User: The target is a probable cobalt-precorrin-6B C(15)-methyltransferase (decarboxylating) from Archaea.

Its sequence is: MTGKFTKEEVIGVVFSKLRPSPNDVFADIGCGSGAVTEFFAPYVRKAYAIDIEISDEARERLKRFDNVVLLEMDGKEFLKKYSPDVVFIGGTKGVEEMLEICNARRVVVNAARIEVALSAARKMREKGIFREIVLVNAAKSYELAGGLAFRSLNPVFVVFGER

The starting design, an 81-residue minibinder, is: SREEVVRRALDAARAVAEEFGGEMALQVTDDGDLLIFVHFADGTLVVFQGSLDPDDERPDFSYLIGSPDADAIEAIIERYR

Backbone model:
């Protein structure tokens, strides 16, 4: 699965919700470029970066961490075999099924589309873990014609669940 | 059509903004989605989302209401679906 690069502005929000401890096992399902895993790796005991296809970018980005494991596999299959403490889901396919299987203490789903965000929230409510959706809508400055201009980042719905 | 879905989303957003005194803002994403935000003075908002991608199979626009007037807002929106 080809995923978009998760911007650091969004990663900060994800981290604030998952709040990993040093003894936690973290899973980045749909890891894409590996940016989320890279951010979390210094703060957890072990991090799994999972994607159907692990990109060269992710391999290069993550090779310096001895506590990171790269897994080319389906996210649902990962959750059947492993029991991570905190989970990030960055993909859009099979989110409800993954949430049904997931027993993590805290889980975040990033969704670009409202229907995906609402579907994730509904599943979390059915499991009694839903907390909130945070809509992250940010703009970053860049230099234009000797001044500062702003370019909007794509909005992201951060759907948070906690046992 | 995708054009009709987007037009209905825009019309719904305008109707909500006019009825409740909201301000509209639009954003097109890298994925070809149109997001329409209606911001109210009390800090609440409604978000509409439609796709400009001809390959998108969703039958209609989606919306999320983050306002205390949710029932009244939804009644207006559903006139355009």
């Amino acid at each position: 699965m080809t995923g978009k690069f998760t911007k650091e502005e969004v990663i900060g929000v994800v981290f604030s919700k998952l709040r990993p401890s040093p003894n936690d096992v973290f899973a980045d399902i749909g890891c894409g470029s590996g940016a989320v895993t890279e951010f979390f790796a210094p703060y957890v005991r072990k991090a799994y970066a999972i994607d159907i296809e692990i990109s060269d970018e992710a391999r290069e980005r993550l090779k310096r961490f001895d506590n990171v494991v790269l897994l080319e596999m389906d996210g649902k299959e990962f959750l059947k075999k492993y029991s991570p403490d905190v989970v990030f889901i960055g993909g859009t396919k099979g989110v409800e099924e993954m949430l049904e299987i997931c027993n993590a203490r805290r889980v975040v789903v990033n969704a670009a589309r409202i229907e995906v965000a609402l579907s994730a929230a509904r599943k979390m409510r059915e499991k009694g873990i839903f907390r909130e959706i945070v809509l992250v809508n940010a703009a970053k400055s860049y230099e234009l014609a000797g001044g500062l201009a702003f370019r909007s980042l794509n909005p992201v719905f951060v759907v948070f669940g906690e046992r | 059509s995708r054009e009709e879905v987007v037009r209905r989303a825009l019309d719904a957003a305008r109707a909500v903004a006019e009825e409740f005194g909201g301000e509209m803002a639009l954003q097109v994403t890298d994925d070809g989605d149109l997001l329409i935000f209606v911001h109210f003075a009390d800090g609440t908002l409604v978000v509409f989302q439609g796709s400009l991608d001809p390959d998108d199979e969703r039958p209609d626009f989606s919306y999320l209401i983050g306002s205390p007037d949710a029932d009244a807002i939804e009644a207006i929106i559903e006139r355009y679906r």

What is the site like?

Reply: On the target, Ala112 and Arg113 form a loop leading into a helix bearing Ile114, Glu115 and Leu118. Nearby target strands supply Ile133, Leu135, Asn137, Ser152 and Phe157, and another loop adds Leu153, Asn154 and Pro155. The binder faces this mix of hydrophobic, polar and charged groups with four strands and their loops. All structures and outcomes here are computed, with no experiment to confirm them. Each mutant is made from and compared with the template, the best design so far.

User: Starting with that binder, what do Thr29Tyr, Asp56Gln and Leu64Val do?

Reply: They are predicted to be harmful. In the template, Thr29 rests against target Asn154, Asp56 forms a salt bridge with target Arg113, and Leu64 covers target Ile114, Leu118 and Phe157. The mutant cannot be placed reliably, so lost charge pairing and reduced hydrophobic coverage are only possible causes.

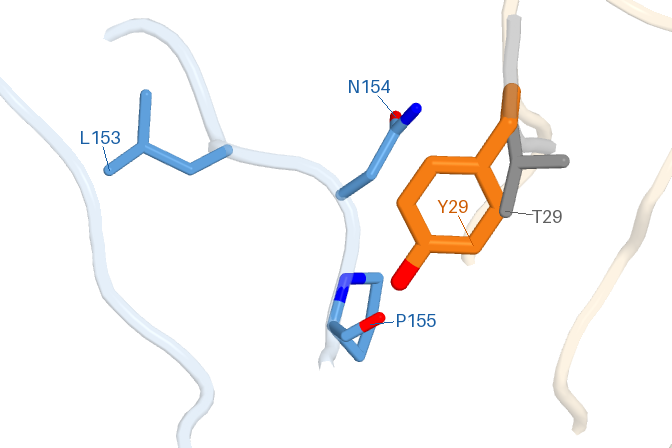
Thr29Tyr is overlaid on the template's pose near target Leu153, Asn154 and Pro155, with the old side chain gray, the new one orange and target residues blue. These views use one predicted model apiece and draw its polar contacts as dashes; only those that persist from model to model count as bonds in the text.

User: What about Phe37Val, Asp56Leu and Arg58Trp?

Reply: This set is expected to hurt. Phe37, on the second strand, lies against target Leu135, while the binder's loop residues Asp56 and Arg58 pair with target Arg113 and Glu115, respectively. Shrinking the first and removing both charges could each matter, though the mutant's position is uncertain.

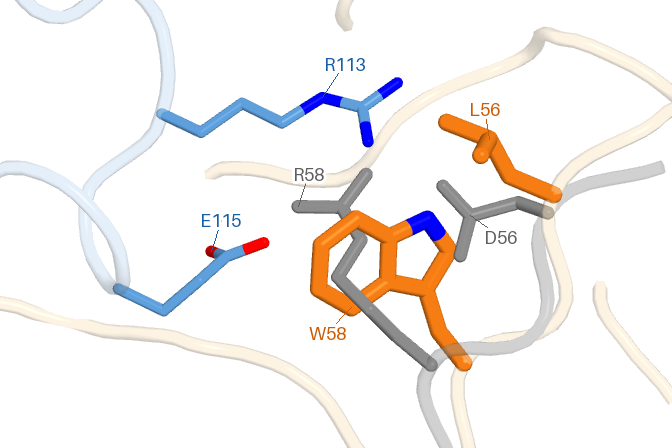
Arg58Trp and Asp56Leu are overlaid on the template's pose beside target Arg113 and Glu115.

User: And Met24Val with Ala25Gln?

Reply: The pair is predicted to be helpful, and both enter the template. Neither first-strand position contacts the target steadily, before or after. Elsewhere, binder Gln27 gains a hydrogen bond to target Asn137, and binder Asp33 loses its salt bridge to target Arg113. The benefit may be indirect, through how the strand sits.

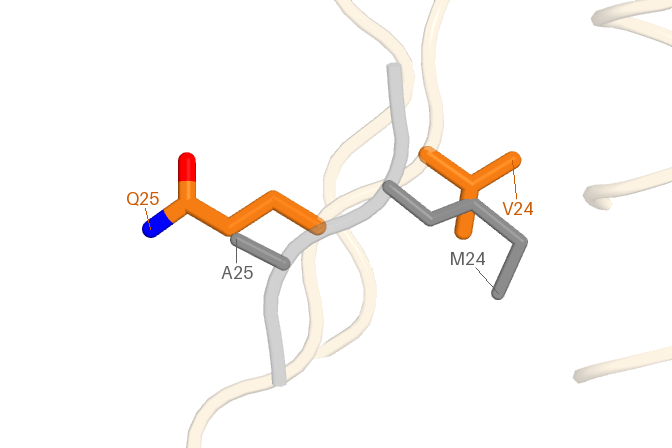
Ala25Gln and Met24Val are shown with no target residue near enough to draw.

User: How do Asp33Tyr, Gln49Glu and Arg58Asp fare?

Reply: They are computed to be strongly unfavorable. Asp33 only grazes target Arg113, but Gln49, on the third strand, hydrogen-bonds to the target backbone at Ala112 and Ile114, and binder Arg58 pairs with target Glu115. No dependable pose emerges. Glutamate lacks glutamine's hydrogen-bond donor, and the new acids might repel target Glu115.

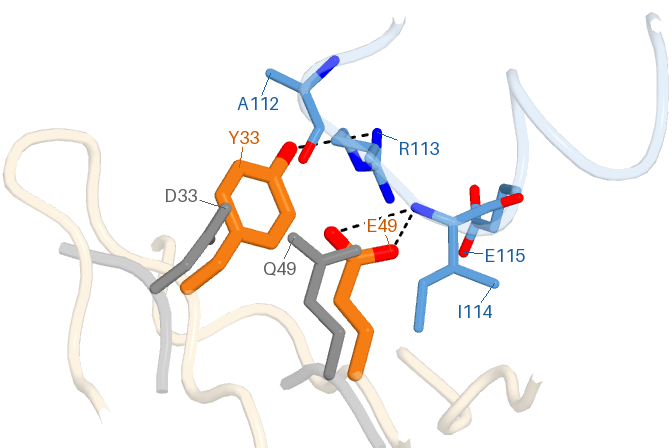
Gln49Glu and Asp33Tyr appear with target Ala112, Arg113, Ile114 and Glu115.

User: What happens with Leu35Tyr, Phe48Leu and Ser62His?

Reply: These are predicted to be severely damaging. In the template, Leu35 meets target Pro155, Phe48 skims target Ile114, and Ser62 sits against that isoleucine while hydrogen-bonding to target Glu115. Larger polar rings at 35 and 62 may fit poorly, but there is no trustworthy placement to check this against.

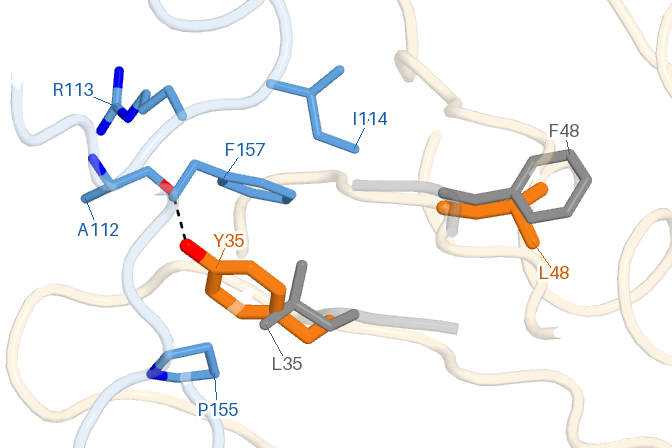
Leu35Tyr and Phe48Leu are drawn with target Ala112, Arg113, Ile114, Pro155 and Phe157.

User: What if Phe48Leu comes with Gly50Ala?

Reply: That is expected to hurt greatly. Binder position 48 keeps its marginal contact with target Ile114, and binder position 50 has no steady partner either way. The contacts do not explain this result.

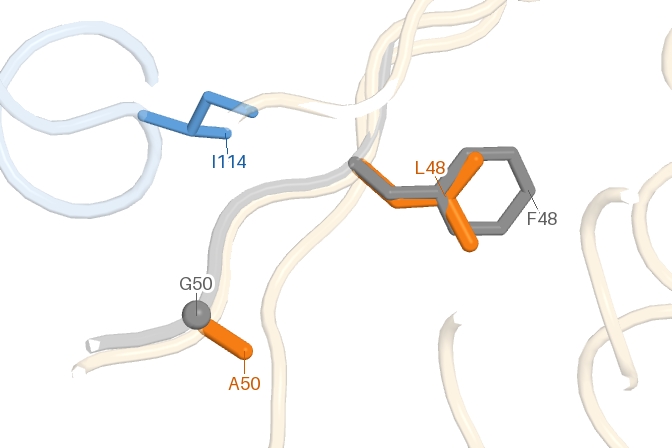
Phe48Leu and Gly50Ala are shown with target Ile114.

User: How about Leu35Phe and Val47Ile?

Reply: Together they are predicted to be advantageous, and this mutant becomes the template. Phe35 keeps leucine's contact with target Pro155, Ile47 keeps valine's with target Ile114, and both now reach target Phe157. Fuller coverage of this hydrophobic patch plausibly helps, although neither mutation can take the credit alone.

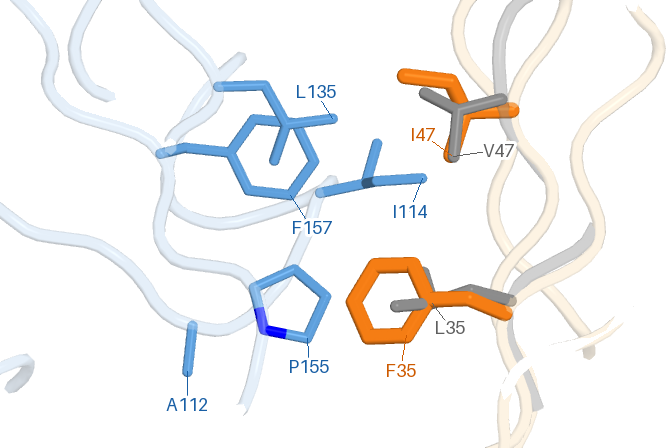
Val47Ile and Leu35Phe appear among target Ala112, Ile114, Leu135, Pro155 and Phe157.

User: What comes of Ile47Val, Gly50Ala and Pro59Lys?

Reply: The combination is computed to be favorable, and all three are carried forward. Val47 stays on target Ile114 but gives up target Phe157, while positions 50 and 59 have no steady target contact before or after. Binder Glu57 gains a salt bridge to target Arg113, which binder Gln49 stops leaning against. Replacing a rigid proline may let the loop rearrange, but that change is not isolated. Since Ala50 is compatible with a gain here, suspicion for the earlier loss shifts toward Phe48Leu or its pairing with Gly50Ala.

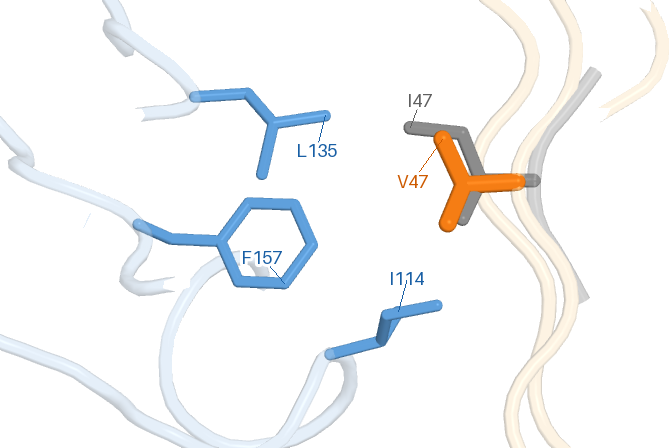
Ile47Val is shown with target Ile114, Leu135 and Phe157.

User: What do Tyr63Arg and Leu64Tyr do?

Reply: They are predicted to be very harmful. On the fourth strand, position 63 only brushes target Ile114 and Leu118 with either side chain. Tyr64 retains target Leu118 but loses leucine's contacts with target Ile114 and Phe157. A long, flat ring with a hydroxyl seems less suited to this patch than branched leucine, though Arg63 may contribute.

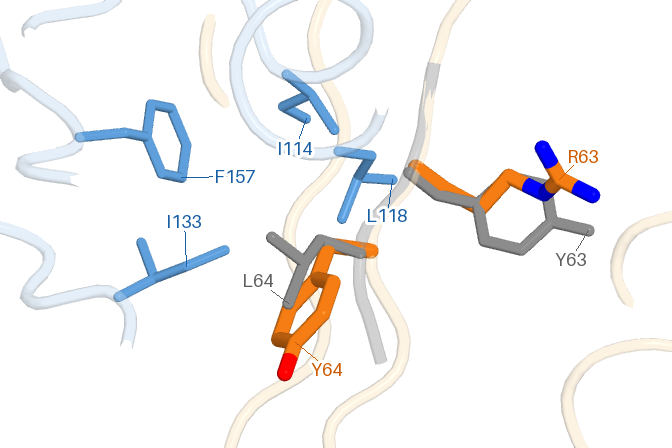
Leu64Tyr and Tyr63Arg are drawn with target Ile114, Leu118, Ile133 and Phe157.

User: And Thr29Leu with Phe37Tyr?

Reply: This mutant is computed to be unfavorable. Leu29 keeps threonine's contact with target Asn154 and adds target Pro155, but Tyr37 loses firm packing against target Leu135. Binder Arg58 gains contact with target Glu115, while the hydrogen bonds from Gln27 to target Leu153 and from Asp30 to target Asn154 disappear. Both bonds involve backbone atoms, so their loss suggests poorer alignment along the target loop.

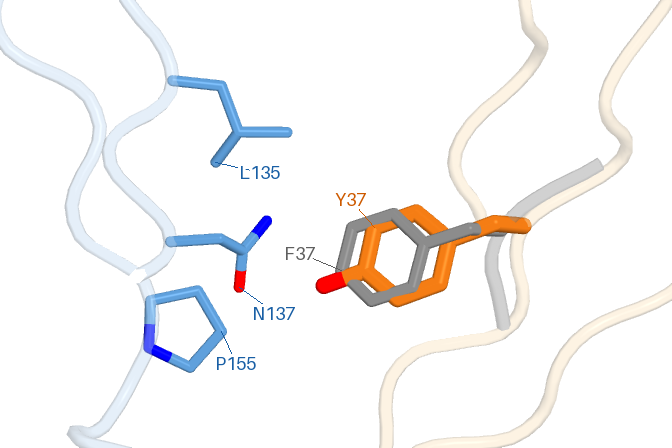
Phe37Tyr appears beside target Leu135, Asn137 and Pro155.

User: What is the effect of Phe35Ser and Gln49Asp?

Reply: They are expected to hurt badly. Serine removes the ring that covers target Pro155 and Phe157. Aspartate is shorter than glutamine and its side chain cannot donate a hydrogen bond, so it probably cannot reproduce the links to the target backbone at Ala112 and Ile114. The mutant's pose is too uncertain to confirm either idea.

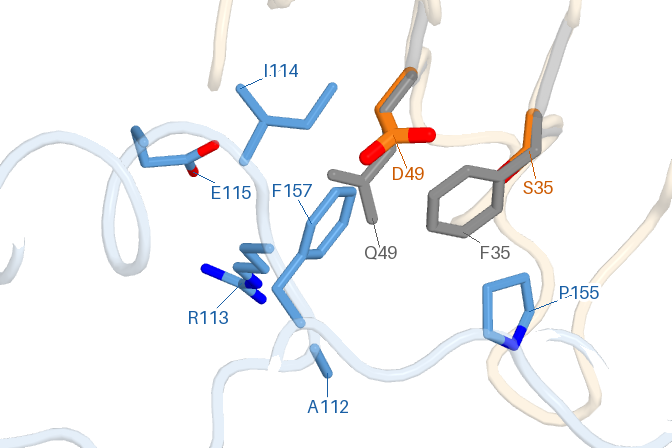
Gln49Asp and Phe35Ser are overlaid on the template's pose near target Ala112 through Glu115, Pro155 and Phe157.

User: How do Asp31Ala and Asp56Gln compare with the template?

Reply: These loop mutations are predicted to be highly damaging. Position 31 remains at the fringe of target Asn154. Neutral Gln56 loses aspartate's salt bridge to target Arg113, and binder Glu57 and Arg58 lose their contacts with that arginine too. The acid at 56 may hold the loop in place, although Asp31Ala could share the blame.

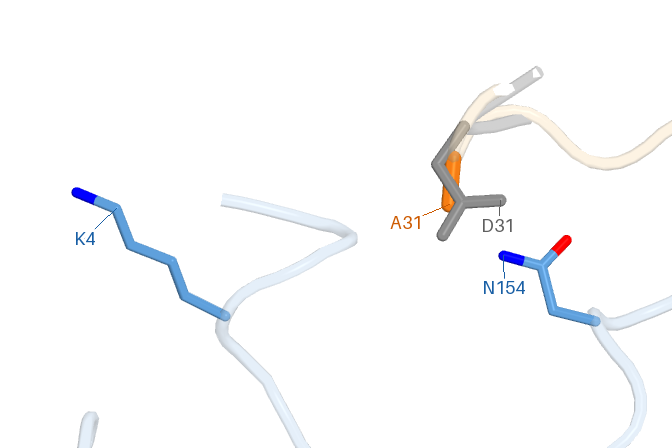
Asp31Ala is shown with target Lys4 and Asn154.

User: What about Phe37Ile and Asp56Glu?

Reply: The pair is predicted to be harmful. Ile37 hardly reaches target Leu135, where phenylalanine sits firmly. Glu56 preserves the salt bridge to target Arg113, with binder Asp33 replacing Glu57 as another partner. Binder Arg58 gains a bridge to target Glu115, and binder Gln27 loses its bond to target Asn137. Because charge pairing survives, weaker packing at 37 is a plausible cause.

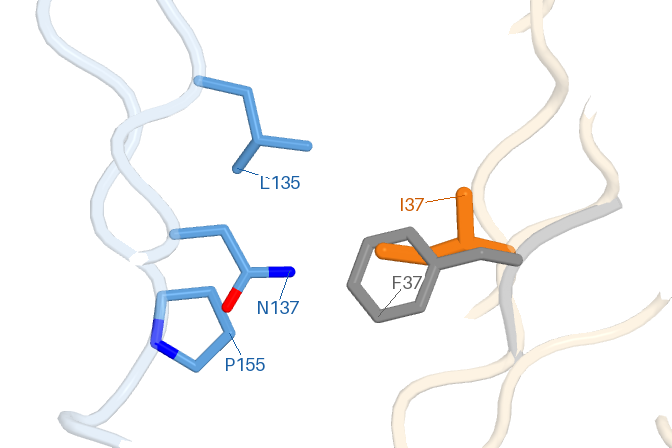
Phe37Ile is drawn with target Leu135, Asn137 and Pro155.

User: And Asp30Gln, Phe35Thr and Gln49Asp?

Reply: They are computed to be very unfavorable. Asp30 bonds to target Asn154 through its own backbone, which glutamine could in principle also do. The likelier problems are a small polar residue facing target Pro155 and Phe157, and a short acid facing the target backbone at Ala112 and Ile114. How this mutant sits remains unresolved.

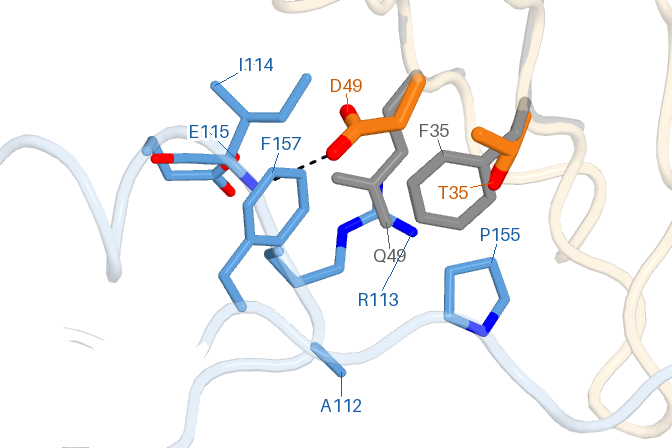
Gln49Asp and Phe35Thr appear with target Ala112 through Glu115, Pro155 and Phe157.

User: What happens with Gln25Leu, Val47Ala and Ser62Arg?

Reply: This set is expected to hurt severely. Position 25 loses its faint contact with target Asn137, and Ala47 scarcely reaches target Ile114. Arg62 lies against target Ile114 and Glu115 but loses serine's hydrogen bond and forms no salt bridge, despite its charge. A new contact between binder Leu45 and target Leu135 apparently fails to compensate.

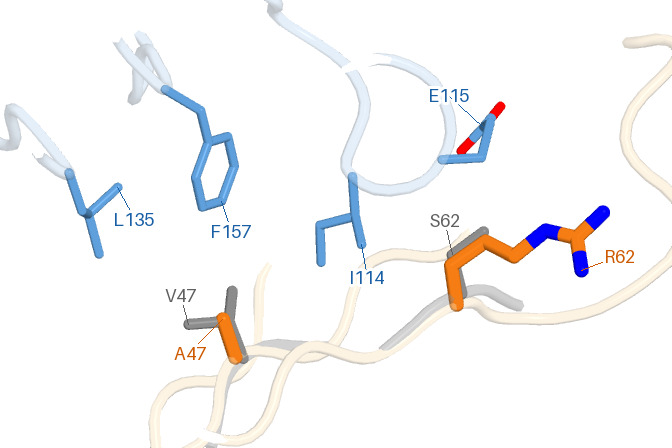
Ser62Arg and Val47Ala are shown with target Ile114, Glu115, Leu135 and Phe157.

User: How about Glu57Asp and Arg58Lys?

Reply: They are predicted to be damaging. Both keep their charges, yet both lose contact with target Arg113, and binder Asp56 loses its salt bridge as well. Binder Asp33 and Gln49 engage that arginine instead. Side-chain length and shape therefore seem to matter in this loop alongside charge.

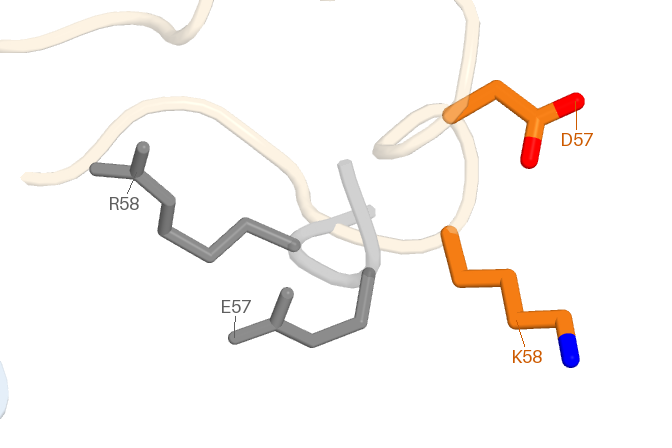
Arg58Lys and Glu57Asp are shown with the old binder overlaid on the new pose and no target residue near enough to draw.

User: What do Gln27Lys, Gln49Ser and Ser62Asn do?

Reply: The mutant is computed to be strongly unfavorable. Lys27 keeps the hydrogen bonds to target Asn137 and Leu153 and broadens its packing, and Asn62 still bonds to target Glu115. Ser49 touches target Ile114 but loses glutamine's bonds to the target backbone. Elsewhere, binder Phe37 gains target Asn137 and binder Arg58 pairs with target Glu115, while binder Glu57 and Leu64 let go of target Arg113 and Ile114, respectively. Shortening residue 49 is a reasonable suspect, though it is not isolated.

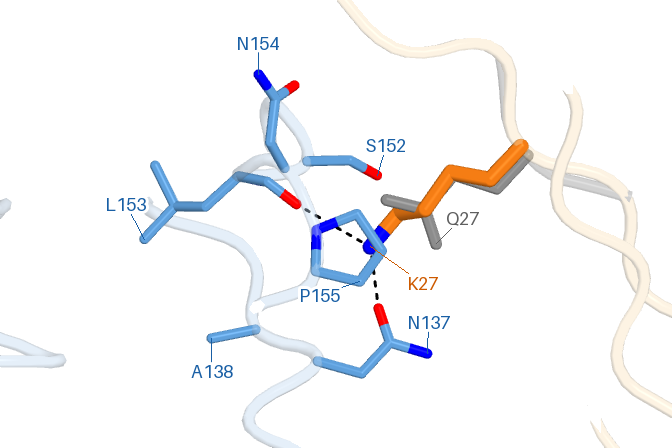
Gln27Lys is drawn with target Asn137, Ala138 and Ser152 through Pro155.

User: Which design is best overall?

Reply: It is the template carrying Met24Val, Ala25Gln, Leu35Phe, Gly50Ala and Pro59Lys, with position 47 back at valine. It is predicted to be far better than the start, and its interface is modelled with confidence.

Its sequence is: SREEVVRRALDAARAVAEEFGGEVQLQVTDDGDLFIFVHFADGTLVVFQASLDPDDERKDFSYLIGSPDADAIEAIIERYR

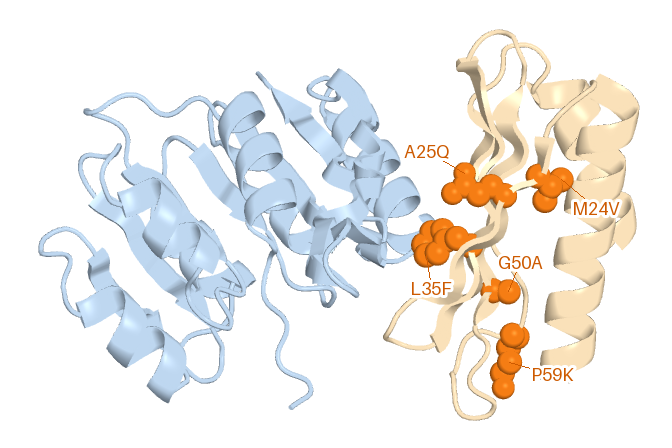
The whole final complex shows the target in pale blue and the binder in pale orange, with side chains that differ from the start as orange spheres.

User: So what does this target want from a binder?

Reply: Since the mutations come in groups, each preference is an inference. The predictions favor closely fitted hydrophobic side chains: Phe35 over target Pro155 and Phe157, Phe37 on target Leu135, valine or isoleucine at 47 on target Ile114, and Leu64 across target Ile114, Leu118 and Phe157.

Around these, they favor polar groups with suitable reach: Gln49 for the target backbone at Ala112 and Ile114, small Ser62 for target Glu115, Gln27 for target Asn137 and Leu153, and Thr29 with the Asp30 backbone for target Asn154. The acids Asp56 and Glu57, with Arg58 alongside, suit target Arg113.

They disfavor designs that shorten residue 49 or make it acidic, put polar residues at 35, shrink 47, enlarge 62, replace Phe37, Phe48 or Leu64, or remove the negative charge at 56.